Engineer: The target is ferredoxin: MTNSPASATQNQALLDALNRCVAACEHCATACLGEEHVRHMTDCIRLDRDCADICALVARLIARGSEHAKHLIKECIEVCTKCANECAKHNHPHCQQCAAACRACAEACREYAG

The starting nanobody, numbered sequentially rather than by an antibody scheme, is: QWQLVESGGGLVQAGGSLRLSCTASGRLTEDNLMGWYRQTAGNEREWVAYISYKGGTEYADSVKGRFTISRDNAKNTVYLQMNSLKPEDTAVYYCAAVNMATGFWLDPSEIDSWGQGTPVTVSS

Predicted complex (target, then binder):
Amino acid sequence: MTNSPASATQNQALLDALNRCVAACEHCATACLGEEHVRHMTDCIRLDRDCADICALVARLIARGSEHAKHLIKECIEVCTKCANECAKHNHPHCQQCAAACRACAEACREYAG
Amino acid sequence: QWQLVESGGGLVQAGGSLRLSCTASGRLTEDNLMGWYRQTAGNEREWVAYISYKGGTEYADSVKGRFTISRDNAKNTVYLQMNSLKPEDTAVYYCAAVNMATGFWLDPSEIDSWGQGTPVTVSS
Repeated sequence: MTNSPASATQNQALLDALNRCVAACEHCATACLGEEHVRHMTDCIRLDRDCADICALVARLIARGSEHAKHLIKECIEVCTKCANECAKHNHPHCQQCAAACRACAEACREYAG
Repeated sequence: QWQLVESGGGLVQAGGSLRLSCTASGRLTEDNLMGWYRQTAGNEREWVAYISYKGGTEYADSVKGRFTISRDNAKNTVYLQMNSLKPEDTAVYYCAAVNMATGFWLDPSEIDSWGQGTPVTVSS
């Protein structure tokens, strides 16, 4: 069926990274809305929401074995990288956690694309 | 893997204060979050507060304004100052640590290390 011999363990690591990234980005976006200076967080919130949506879509495509997962993985890498760079500017733990999750997710996506 | 050792629990009257500490054996990095969960009898563990290596903090709504988390990176130690304690704060308090790159604080199943737990009892 599939001709990817590393599929089970590699796909699980990628799915874990994608799902963790979704959770961290959703939490970060919500937590940013409660900050005193929320106007300084609007770029972070936008990227969090975009990143969460794209990571969730890619996770679903990988889980169902869709050939389109590799088509979207490059966009996932780009959005995760942008989200990580933006969140890393902020010292709030929800931003730091989101940045770390997005970086790990981008790396896992690169290995998959590879 | 770290070992986490808590101390500072005990009995206190409502309105009182306690300070918990947690020391990690091993080297912490910028990727680590440390903090506290608590558990009452018959319930799941719930997070209380956590702090990043750089000192950023977050608190559960139920303790916001009453508890303060801090850290001393030179001692690998995290502190939880608990003020204005209420009977509903009675629980076993667990120190916890997670690597942000491979885990997620809000999911207890992704916590890398747990302390042994220190009981806190707040009497009315």

Analyst: All structures and outcomes here are computed predictions, unconfirmed by experiment.

Engineer: The first variant makes the binder edits Ser52Glu and Ala101Asp. Ser52 in CDR2 hydrogen-bonds to target Gln96, while Ala101 in CDR3 grazes target Arg20, Ala100 and Ala104. What happens?

Analyst: It greatly underperforms in silico, so the starting design remains the reference. No reliable pose emerges. The new negative charges may be hard to accommodate, but neither edit can be blamed individually.

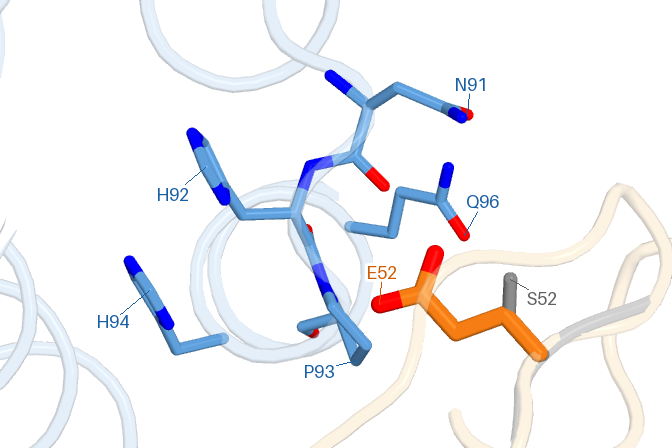
Ser52Glu laid onto the earlier pose, with the old side chain gray, the new one orange, and target Asn91, His92, Pro93, His94 and Gln96 blue. In every panel, a dashed line is a polar contact in that particular model; a bond that most other predictions lack is treated as absent in the text.

Engineer: What about Trp105Ala in CDR3? Trp105 makes a backbone hydrogen bond to target Gln97.

Analyst: That is expected to reduce affinity, and the binder's placement becomes uncertain. Alanine can make the same backbone bond, so the indole may be supporting the loop in this sequence.

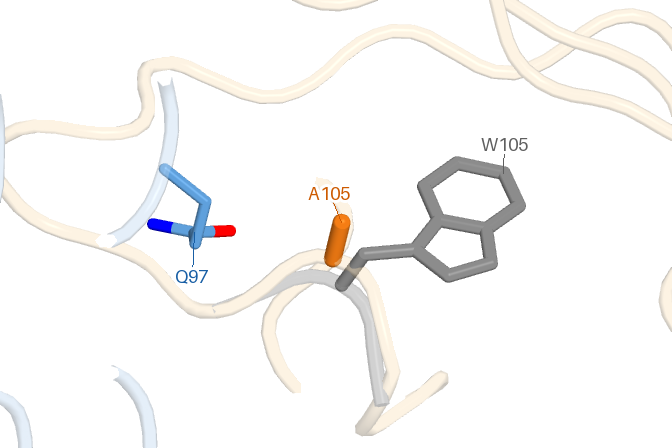
Trp105Ala beside target Gln97.

Engineer: And Trp105Thr, at that same contact with target Gln97?

Analyst: It is far less likely to bind than the reference, by the model, and has no dependable pose. Besides removing the ring, threonine branches close to the backbone, which may favor a different loop shape.

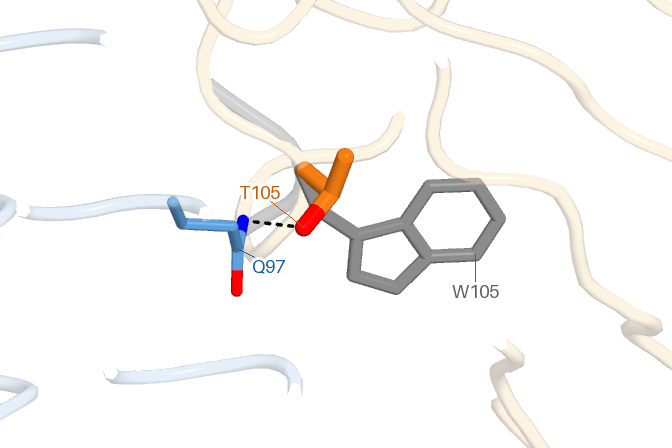
Trp105Thr beside target Gln97.

Engineer: Next come Thr102Tyr and Gly103Trp in CDR3. Thr102 has a backbone hydrogen bond to target Arg20, which Gly103 only brushes.

Analyst: The pair is expected to hurt badly. The complex is not confidently predicted, perhaps because adjacent aromatic rings crowd the loop.

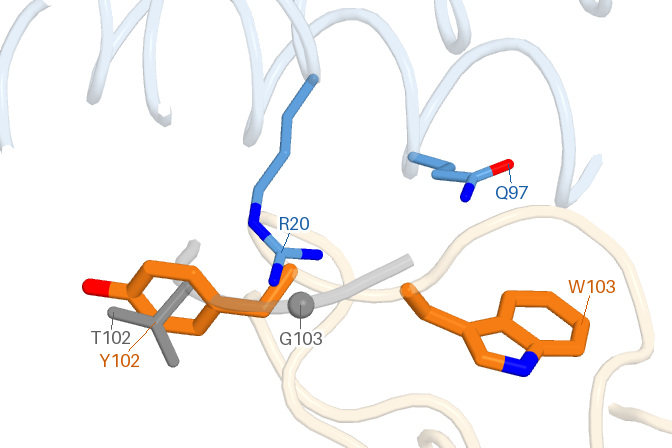
Thr102Tyr and Gly103Trp with target Arg20 and Gln97.

Engineer: What does Gly103Trp do alone, at that light contact with target Arg20?

Analyst: It underperforms severely in silico, again without a trustworthy pose. Tryptophan is therefore enough to cause a large loss. The position may lack room, or need a backbone shape that suits small residues.

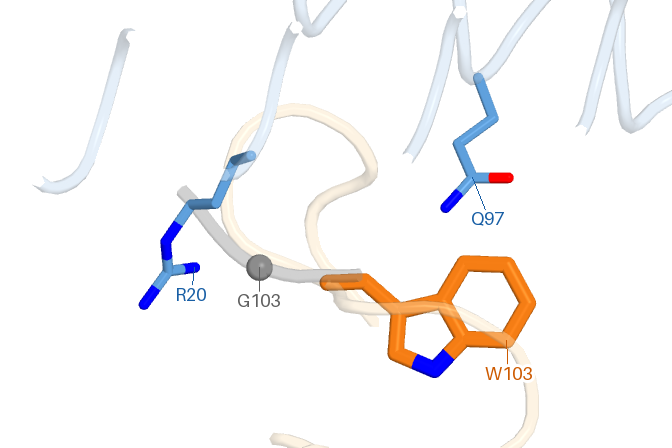
Gly103Trp with target Arg20 and Gln97.

Engineer: How does Thr102Asp fare, given the threonine's backbone bond to target Arg20?

Analyst: Predicted affinity is essentially unchanged, and the reference stays. Aspartate keeps the bond, as one might expect of a backbone contact, but forms no salt bridge with the arginine.

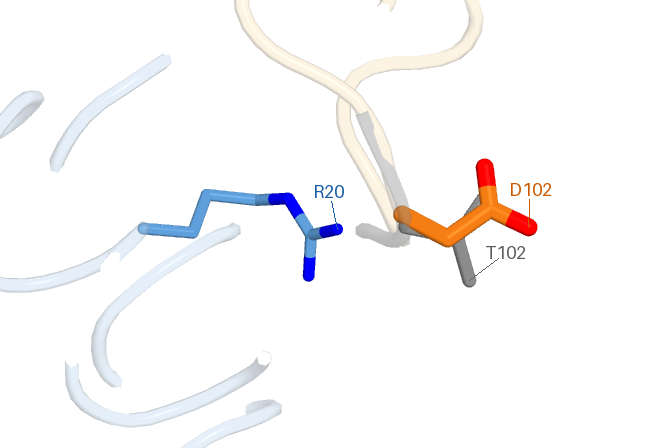
Thr102Asp next to target Arg20.

Engineer: Leu106 in CDR3 rests against target His27. What comes of Leu106Gln?

Analyst: It is expected to enhance affinity and becomes the reference. Glutamine still lies against target His27 and now hydrogen-bonds to it and to Gln97, so an amide probably suits these polar neighbors better than a hydrocarbon. Binder Glu58 also trades its contacts with target Pro93 and His94 for a hydrogen bond to His27.

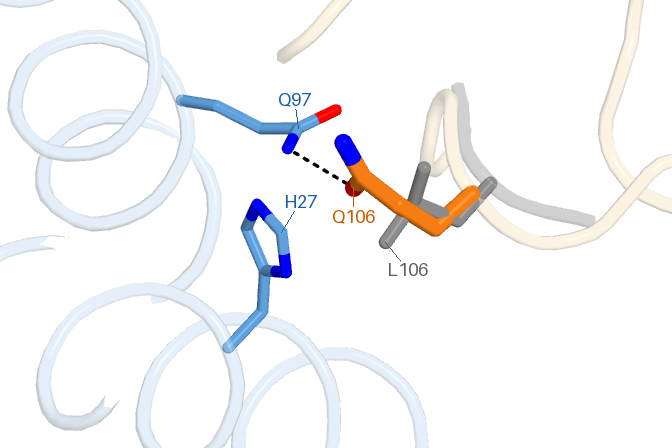
Leu106Gln with target His27 and Gln97.

Engineer: Now take Ser52His with Glu58Met in CDR2. The serine hydrogen-bonds to target Gln96, and the glutamate to target His27.

Analyst: This variant is less likely to bind, by the model. Histidine leans on target Gln96, while methionine only skims target Ala31, Pro93 and His94. Losing the hydrogen bonds is a plausible cause, though each edit's share is unknown.

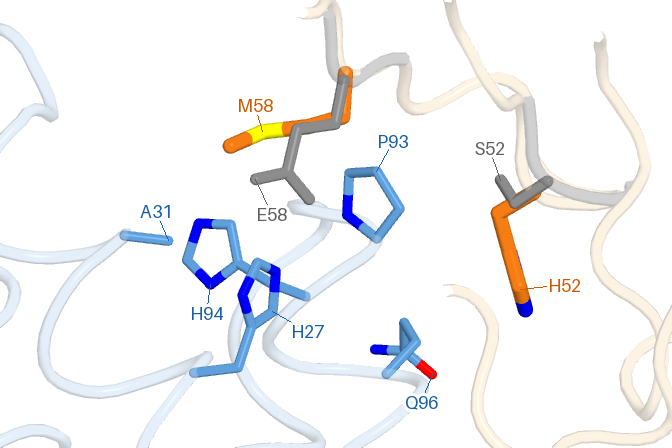
Ser52His and Glu58Met with target His27, Ala31, Pro93, His94 and Gln96.

Engineer: Tyr50 in CDR2 sits against target Pro93. What follows from Tyr50Gly?

Analyst: It is expected to reduce affinity sharply, and no convincing pose remains. Aromatic rings pack well on proline, and glycine probably both empties that space and loosens the binder's strand.

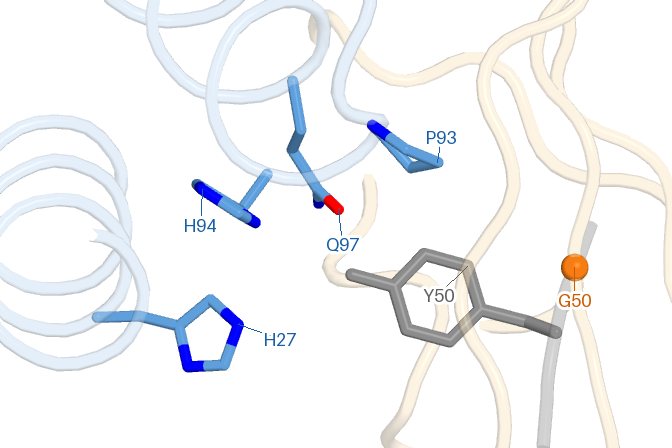
Tyr50Gly with target His27, Pro93, His94 and Gln97.

Engineer: And Met100Ser in CDR3? The methionine presses against target Gln96 and Gln97.

Analyst: This variant outperforms the reference in silico and replaces it. Serine keeps the contact with target Gln97. Binder Asp31 in CDR1 gains packing on target Ala100 and a salt bridge to target Arg103, and binder Ser52 reaches target Pro93, although Glu58 loses its bond to target His27. The smaller side chain may let the neighboring loops settle closer.

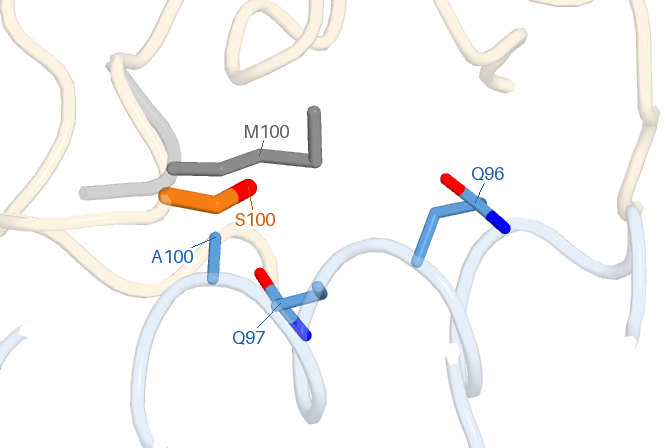
Met100Ser with target Gln96, Gln97 and Ala100.

Engineer: Consider Gly103Asp plus Glu110Trp, both in CDR3. Gly103 grazes target Arg20, and Glu110 forms a salt bridge with it.

Analyst: Together they make binding far less likely, by the model, and leave the pose unresolved. Tryptophan cannot form that salt bridge, and aspartate may strain the loop; either could be responsible.

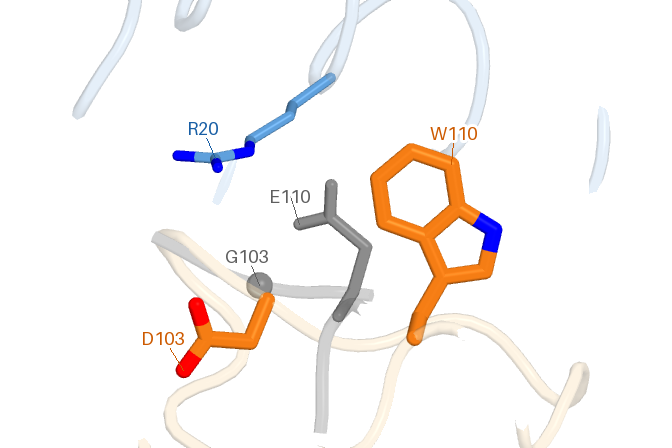
Gly103Asp and Glu110Trp near target Arg20.

Engineer: Phe104 in CDR3 lies across target Ala23, Ala24, His27 and Gln97. How does Phe104Gln compare?

Analyst: It is expected to hurt. Glutamine retains only the packing on target Ala23 and Gln97. A flat, nonpolar ring seems to cover this alanine-bearing helix face better than a flexible amide.

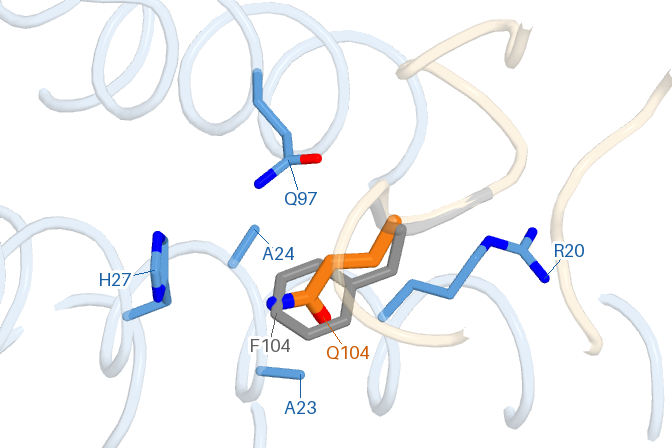
Phe104Gln with target Arg20, Ala23, Ala24, His27 and Gln97.

Engineer: What about Lys54Ser in CDR2, where the lysine rests on target Gln96?

Analyst: The variant underperforms in silico. Serine hydrogen-bonds to target Asn91 instead, which apparently does not make up for the packing of lysine's long chain.

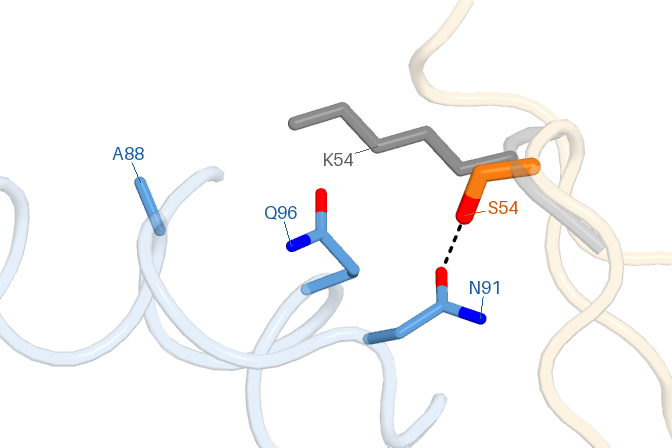
Lys54Ser with target Ala88, Asn91 and Gln96.

Engineer: Glu110Asp changes the binder's salt-bridge partner for target Arg20. What is the result?

Analyst: The edit is expected to reduce affinity. Aspartate hardly reaches the arginine, though binder Glu58 regains its hydrogen bond to target His27. The charge is the same, so the shorter reach is the likely cause.

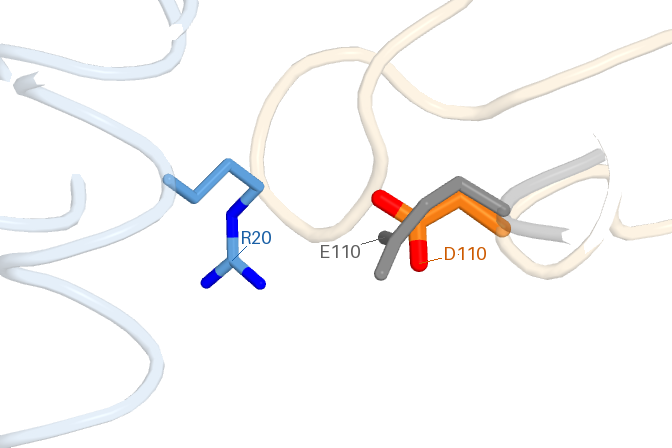
Glu110Asp near target Arg20.

Engineer: How about Gly103Ser with Trp105Ala? The glycine brushes target Arg20, and the tryptophan has its backbone bond to target Gln97.

Analyst: The pair is expected to help, and both edits join the reference. Ser103 lightly touches target Arg20 and Gln97, and Ala105 preserves the backbone bond. Binder Glu30 gains a salt bridge to target Arg103, Lys54 hydrogen-bonds to the backbone of target Ala88, and binder Leu33 shifts from target Gln97 to Pro93, suggesting a small reseating. Trp105Ala alone is unfavorable in the starting design, so its effect may depend on Ser103, on Ser100 and Gln106, or on all of them.

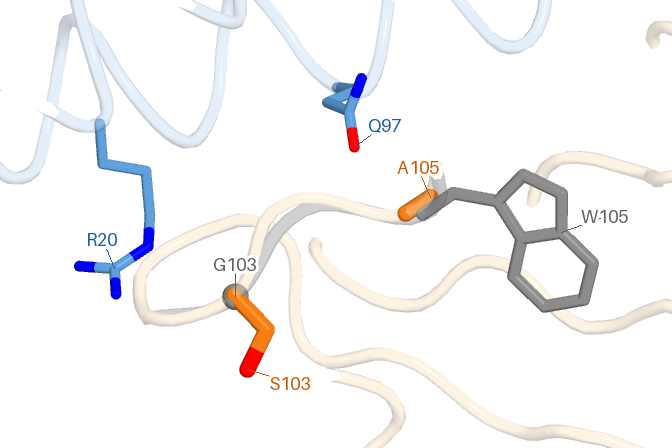
Gly103Ser and Trp105Ala with target Arg20 and Gln97.

Engineer: In this reference, Glu110 still pairs with target Arg20. What does Glu110Asp do here?

Analyst: It underperforms by a wide margin in silico. Aspartate holds no stable target contact, and binder Gln106 loses its interactions with target His27 and Gln97. The salt bridge may therefore help position a longer stretch of CDR3.

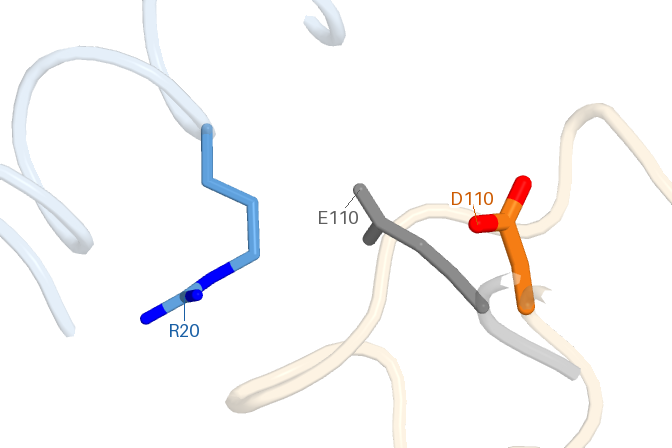
Glu110Asp with target Arg20.

Engineer: Ser100Met and Gln106Leu restore the binder's starting residues. Ser100 contacts target Gln97, while Gln106 lies against target His27 and hydrogen-bonds to it and Gln97.

Analyst: By the model, this variant is much less likely to bind, and its placement is unreliable. That fits the earlier gain at each position: methionine may crowd the interface, and leucine cannot make the amide's bonds. Their contributions cannot be separated here.

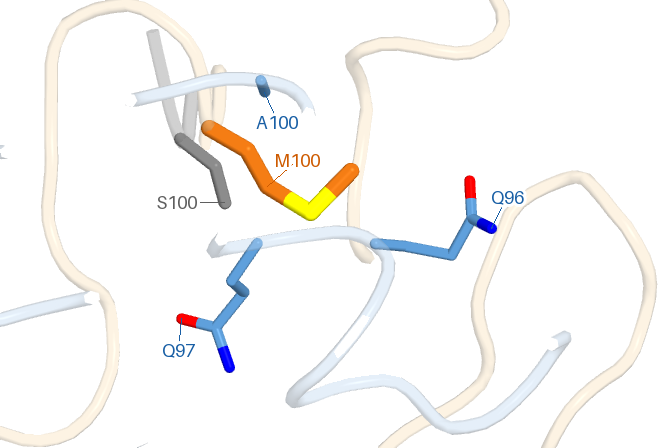
Ser100Met with target Gln96, Gln97 and Ala100.

Engineer: And Thr102Trp, at the backbone bond to target Arg20?

Analyst: It is expected to reduce affinity greatly, with no credible pose. Since aspartate is tolerated here in the starting design, the indole's bulk is the probable problem.

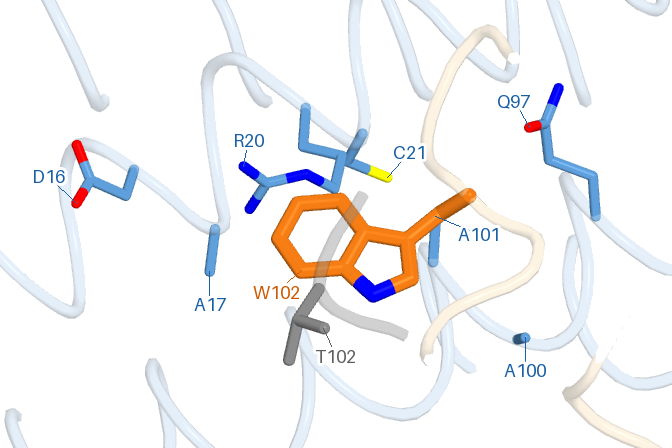
Thr102Trp laid onto the earlier pose, with target residues including Asp16, Arg20, Cys21 and Gln97.

Engineer: Which design comes out best overall?

Analyst: The one carrying Met100Ser, Gly103Ser, Trp105Ala and Leu106Gln. It far outperforms the starting design in silico, and its interface is confidently predicted.

Its sequence is: QWQLVESGGGLVQAGGSLRLSCTASGRLTEDNLMGWYRQTAGNEREWVAYISYKGGTEYADSVKGRFTISRDNAKNTVYLQMNSLKPEDTAVYYCAAVNSATSFAQDPSEIDSWGQGTPVTVSS

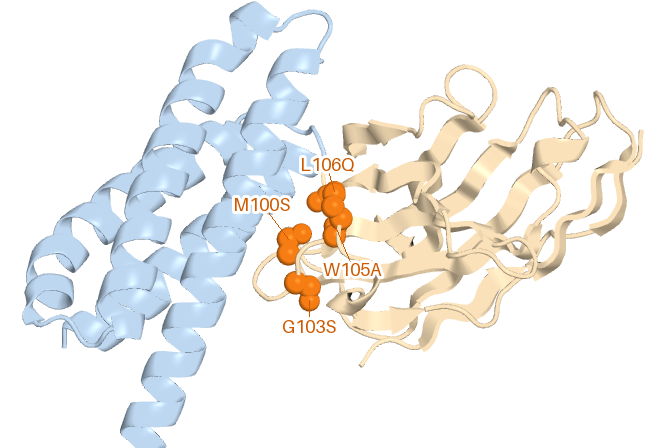
The final complex, with the target pale blue, the binder pale orange and the side chains that differ from the start as orange spheres.

Engineer: So what does this target want from a binder?

Analyst: In CDR3, the predictions favor an aromatic Phe104 over target Ala23, Ala24 and His27, an amide at 106 bonding to target His27 and Gln97, and a glutamate at 110 long enough to reach target Arg20. They favor a small serine at 100, and backbone bonds from 102 and 105 to target Arg20 and Gln97. Alanine at 105 is supported only alongside the other retained edits.

In CDR2, they favor Tyr50's ring against target Pro93, Lys54's long chain along target Gln96, and the polar pair Ser52 and Glu58 around target Asn91 to Gln96. Acidic Glu30 and Asp31 in CDR1 pair with target Arg103, though no edit tests them.

The predictions argue against tryptophan at binder positions 102 or 103, removing the rings at 50 or 104, and shortening the side chains at 54 or 110.